# Nanobody variants against Csm2

The target was the CRISPR system Cms protein Csm2 from Chromatiaceae.

Target sequence: MDLSRVRFGANLEAQLFNEVAQRCAKTISESNQRCNKPSQLRRFYDELLMWVAKVEQAPERFAEYRPFILMLNAKAAYAKGRDLVDANFVALLNHCLRQAEDAKTLGQVKLFLEAFLGFYKAERPREN

Starting nanobody, numbered sequentially along the chain: EVQLVESGGGLVQPGGSLRLSCAASGFTSLYFHPIGWVRRAPGKGEELVAYILSAADLTDYADSVKGRFTISADISKNTAYLQMNSLRVEDTAVYYCAKLSLLFGLGPDHWGQGTLVTVSS

Every structure and every statement about binding here came from prediction, not measurement.

## CDR2 and CDR1 side chains

When A56I was introduced, the predicted verdict for binding was severe impairment. Ala56, in the binder's CDR2, had rested against target Phe17, whereas the isoleucine design could not be placed reliably on the target. The site may have had too little room for a branched side chain.

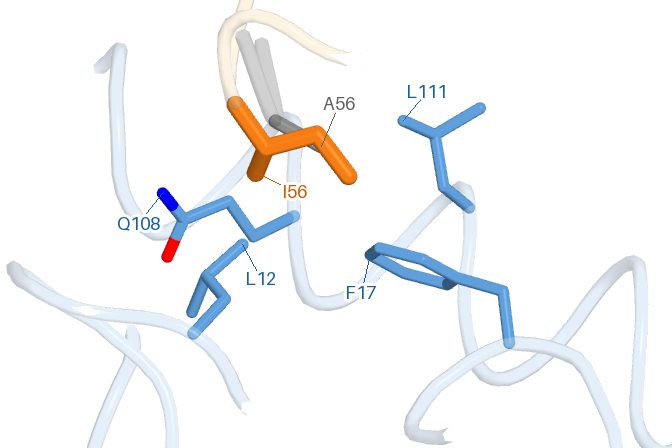
A56I overlaid on the earlier pose, with the old side chain gray, the new one orange, and target Leu12, Phe17, Gln108 and Leu111 blue. These views use one predicted model apiece and draw its polar contacts as dashes; the text goes by what most predictions agree on, which may be fewer bonds.

Predicted affinity after F32N stood far below that of the starting design. In CDR1, Phe32 had lain against target Val52, Glu56 and Gly107, with a backbone hydrogen bond to Lys110. Asparagine gave no dependable complex, probably because a small polar amide could not cover the surface that the ring had occupied.

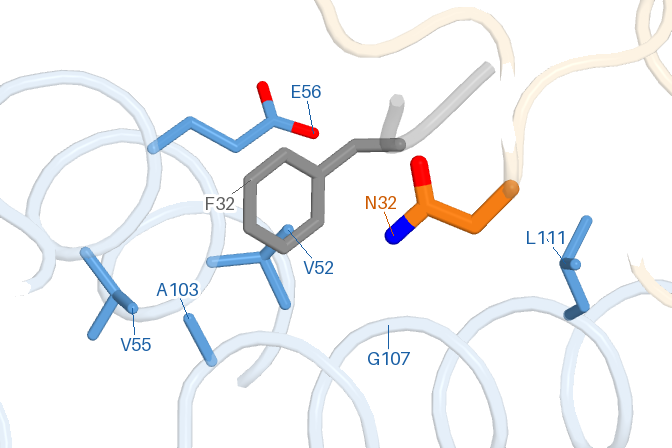
F32N among target Val52, Val55, Glu56, Ala103, Gly107 and Leu111.

## Around target Leu111 and Glu114

With L53M and L102H together, the complex was expected to form much less readily. Binder Leu53 in CDR2 and Leu102 in CDR3 had both touched target Leu111, and Leu102 had also met Glu114 and Ala115. The new design had no well-defined binding position. A polar histidine might have suited this largely nonpolar patch poorly, but the mutations could not be judged separately.

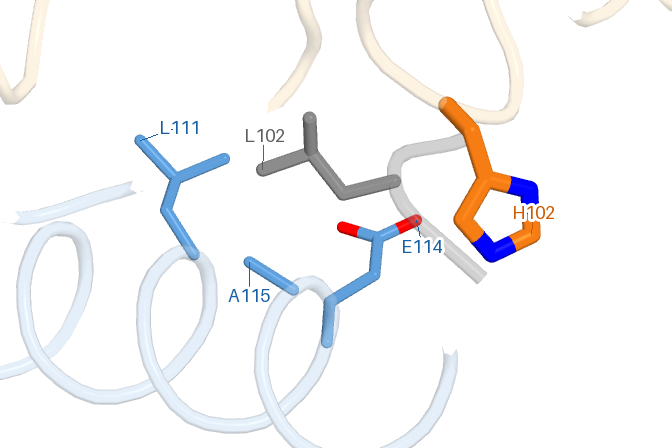
L102H beside target Leu111, Glu114 and Ala115.

The P34R and L103G mutations severely compromised predicted affinity. Binder Pro34 in CDR1 had contacted target Leu111, while Leu103 in CDR3 had reached target Tyr45, Glu114 and Leu117. No reliable arrangement emerged afterward. Either a bulky charge beside a leucine or the removal of a hydrophobic side chain could have been responsible.

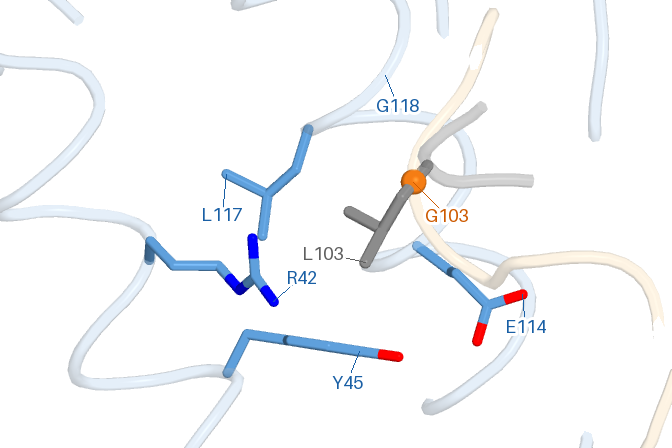
L103G overlaid on the earlier pose, near target Arg42, Tyr45, Glu114 and Leu117.

For L103M, the computed verdict was a large improvement, and this became the best design so far. Methionine kept the leucine's partners, reached target Arg42 and formed a backbone-to-backbone hydrogen bond with Glu114. Binder Leu53 and Leu102 also gained contact with target Phe17. The longer, more flexible side chain plausibly let the loops settle closer while remaining hydrophobic.

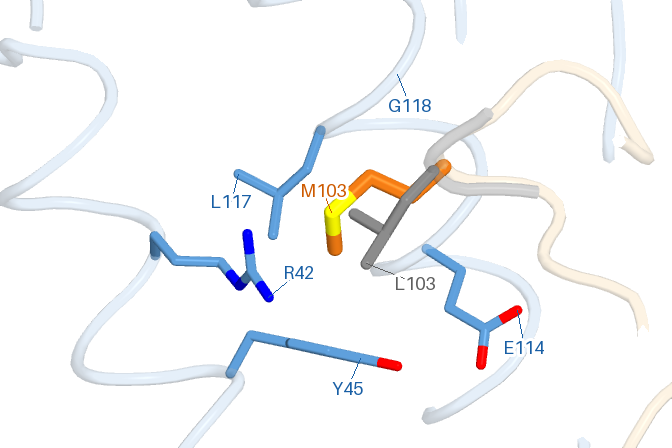
L103M with target Arg42, Tyr45, Glu114, Leu117 and Gly118.

## Around target Glu56 and Phe17

Modelled affinity after S29Y stood below that of the Met103 design. Both serine and tyrosine at this CDR1 position lay against target Glu56 and made a backbone hydrogen bond to it, so the contacts did not explain the decline.

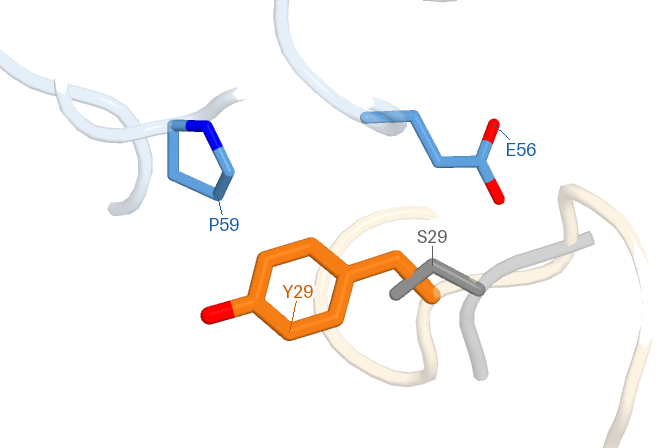
S29Y beside target Glu56 and Pro59.

Once the binder underwent H33G and L53M, its complex was predicted to form far less readily. His33 in CDR1 had hydrogen-bonded to target Glu56, and Leu53 had touched target Phe17 and Leu111. The variant's placement was uncertain. Glycine removed a hydrogen-bonding side chain and may have loosened the loop, although methionine could also have contributed.

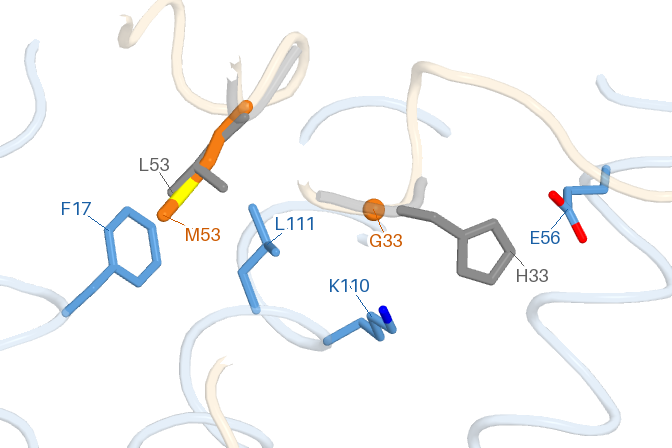
H33G and L53M with target Phe17, Glu56, Lys110 and Leu111.

The A56G and L102N mutations sharply reduced expected affinity. Binder Ala56 and Leu102 had shared target Phe17, with the leucine also covering Leu111, Glu114 and Ala115. No trustworthy complex was obtained. Both changes removed nonpolar surface from the same patch, a likely cost that could not be apportioned between them.

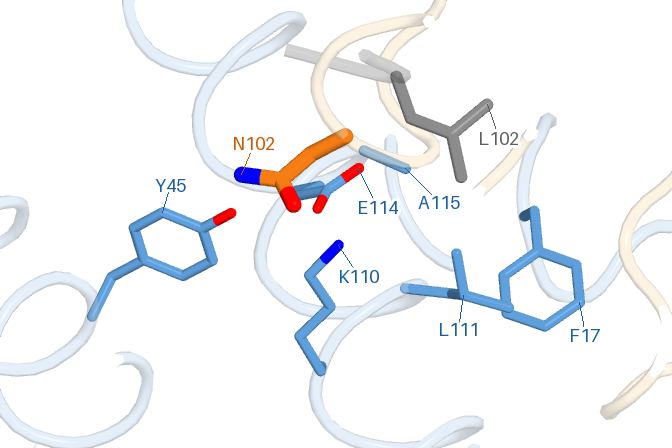
L102N overlaid on the earlier pose, near target Phe17, Leu111, Glu114 and Ala115.

## Along the target helix from Ala103 to Ala115

With Y31F, the predicted verdict was improvement, and the mutation joined Met103 in the best design so far. Tyr31 in CDR1 had leaned on target Lys104; phenylalanine kept that contact and added Ala103. Losing the hydroxyl perhaps helped the ring sit against the alanine's methyl group and the lysine's hydrocarbon stem.

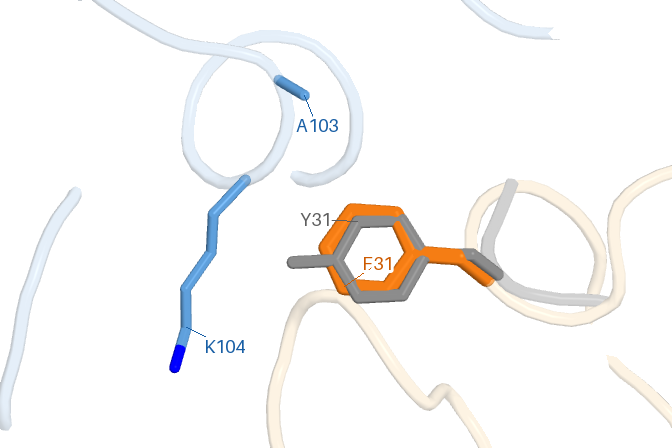
Y31F next to target Ala103 and Lys104.

Computed affinity after L102D fell far below that of the best design so far. The leucine had covered target Phe17, Leu111, Glu114 and Ala115, but the aspartate design found no convincing fit. Burying a carboxylate among nonpolar groups was probably costly, especially beside the negative charge of Glu114.

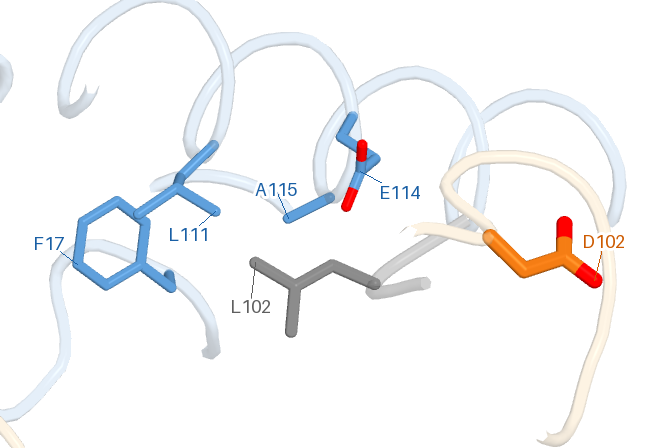
L102D overlaid on the earlier pose, with target Phe17, Leu111, Glu114 and Ala115.

With F27K and L102S, the complex was expected to assemble much less readily. Phe27 in CDR1 had only grazed target Glu56 and Gln57, whereas Leu102 had been seated on the nonpolar patch. The binding geometry became unreliable. The result fitted a need for leucine's hydrophobic bulk, though lysine might also have disturbed CDR1.

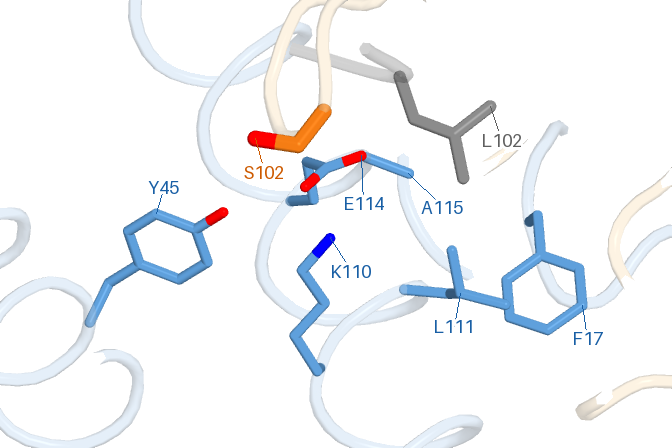
L102S overlaid on the earlier pose, near target Phe17, Leu111, Glu114 and Ala115.

The P34A mutation left predicted affinity about the same, and proline was retained. Alanine only brushed target Leu111, against which proline had packed, suggesting that this particular contact contributed little.

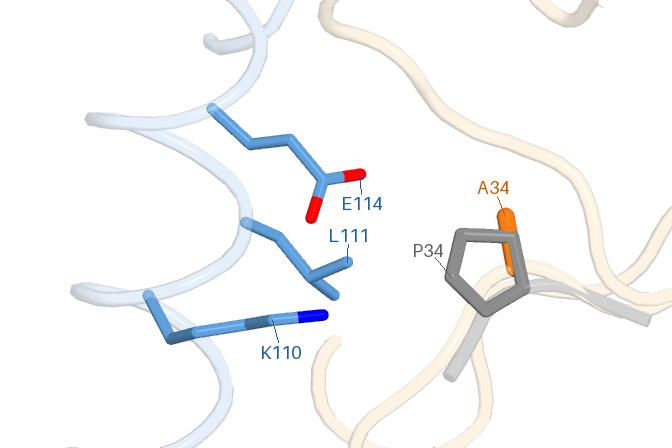
P34A beside target Lys110, Leu111 and Glu114.

## CDR1 and the base of CDR3

When S29Y and F31L were introduced together, the computed verdict was improvement, and both were carried forward. Leu31 kept the contacts with target Ala103 and Lys104, while Tyr29 touched target Glu56 without the former backbone hydrogen bond. Binder Thr28 gained a hydrogen bond to the Glu56 backbone and contact with target Pro59, and binder Ala55 settled against target Gln108. Since S29Y had been unfavorable alongside Tyr31, the smaller leucine may have let the loop accommodate it differently. F31L was never tested alone, however, so neither mutation could take sole credit.

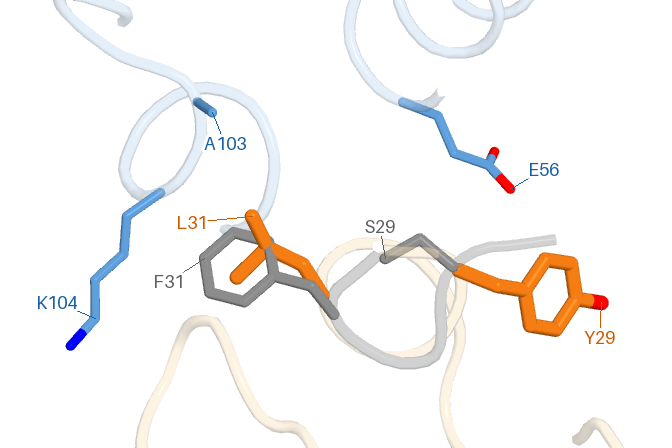
S29Y and F31L with target Glu56, Ala103 and Lys104.

Predicted affinity after L100F stood far below that of the best design so far. Leu100 in CDR3 had made only glancing contact with target Glu114, yet the phenylalanine design could not be positioned with confidence. That contact hardly explained the loss; the ring may have crowded the binder's own loops.

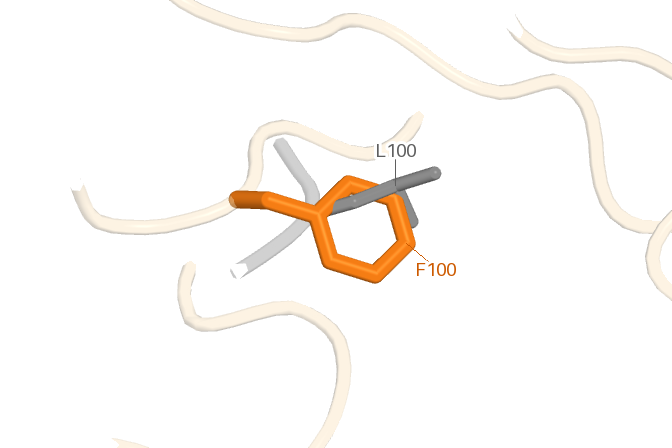
L100F overlaid on the earlier pose, with no target residue close enough to be drawn.

After L31Q, the complex was predicted to form far less readily. Leucine had rested on target Ala103 and Lys104, and glutamine yielded no credible binding mode. Together with the tyrosine and phenylalanine results, this suggested that the position needed nonpolar character more than an aromatic ring.

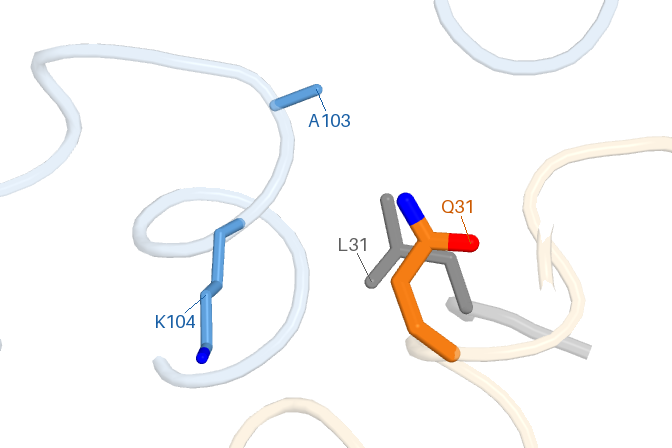
L31Q overlaid on the earlier pose, beside target Ala103 and Lys104.

The F32I mutation greatly compromised modelled affinity. Phe32 had by then spanned target Val52, Val55, Glu56, Ala103, Leu106 and Gly107. Isoleucine touched only Val52, Gly107 and Lys110, and the backbone hydrogen bond to Lys110 disappeared. Binder Thr28 also lost its hold on target Glu56 and Pro59. Hydrophobicity alone seemed insufficient here without the ring's reach.

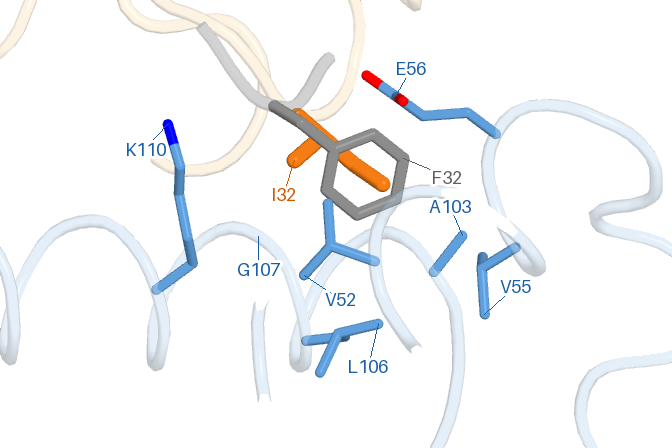
F32I among target Val52, Val55, Glu56, Ala103, Leu106, Gly107 and Lys110.

## The whole interface

The best design overall carried S29Y, Y31L and L103M. It had a confidently modelled interface and was predicted to bind far better than the starting nanobody.

Final sequence: EVQLVESGGGLVQPGGSLRLSCAASGFTYLLFHPIGWVRRAPGKGEELVAYILSAADLTDYADSVKGRFTISADISKNTAYLQMNSLRVEDTAVYYCAKLSLMFGLGPDHWGQGTLVTVSS

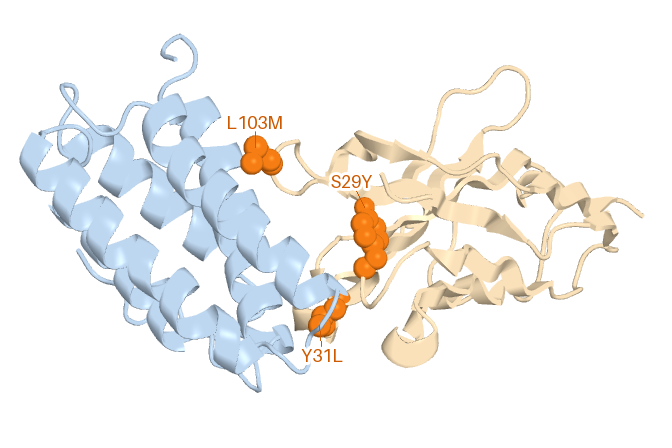
The final complex, with the target pale blue, the binder pale orange and the side chains that differ from the start as orange spheres.

The predictions favored a binder that laid well-fitted hydrophobic side chains along the target helix from Ala103 to Gly118 and its neighbors. On the binder, this meant phenylalanine at 32, leucine at 102, methionine at 103 and a nonpolar residue at 31, with tyrosine at 29 favored only in company with Leu31. Small Ala56 suited target Phe17, and position 34 accepted proline or alanine. Binder Leu53 and His33 appeared worth keeping, although neither was changed alone.

Polar contacts completed the final model: binder Thr28 and His33 hydrogen-bonded to target Glu56, the Ala55 backbone bonded to target Gln108, and binder Asp57 formed a salt bridge with target Lys104. The predictions argued against polar replacements at binder positions 31 and 32, polarity and especially negative charge at 102, loss of the ring at 32, and added bulk at 56 or 100.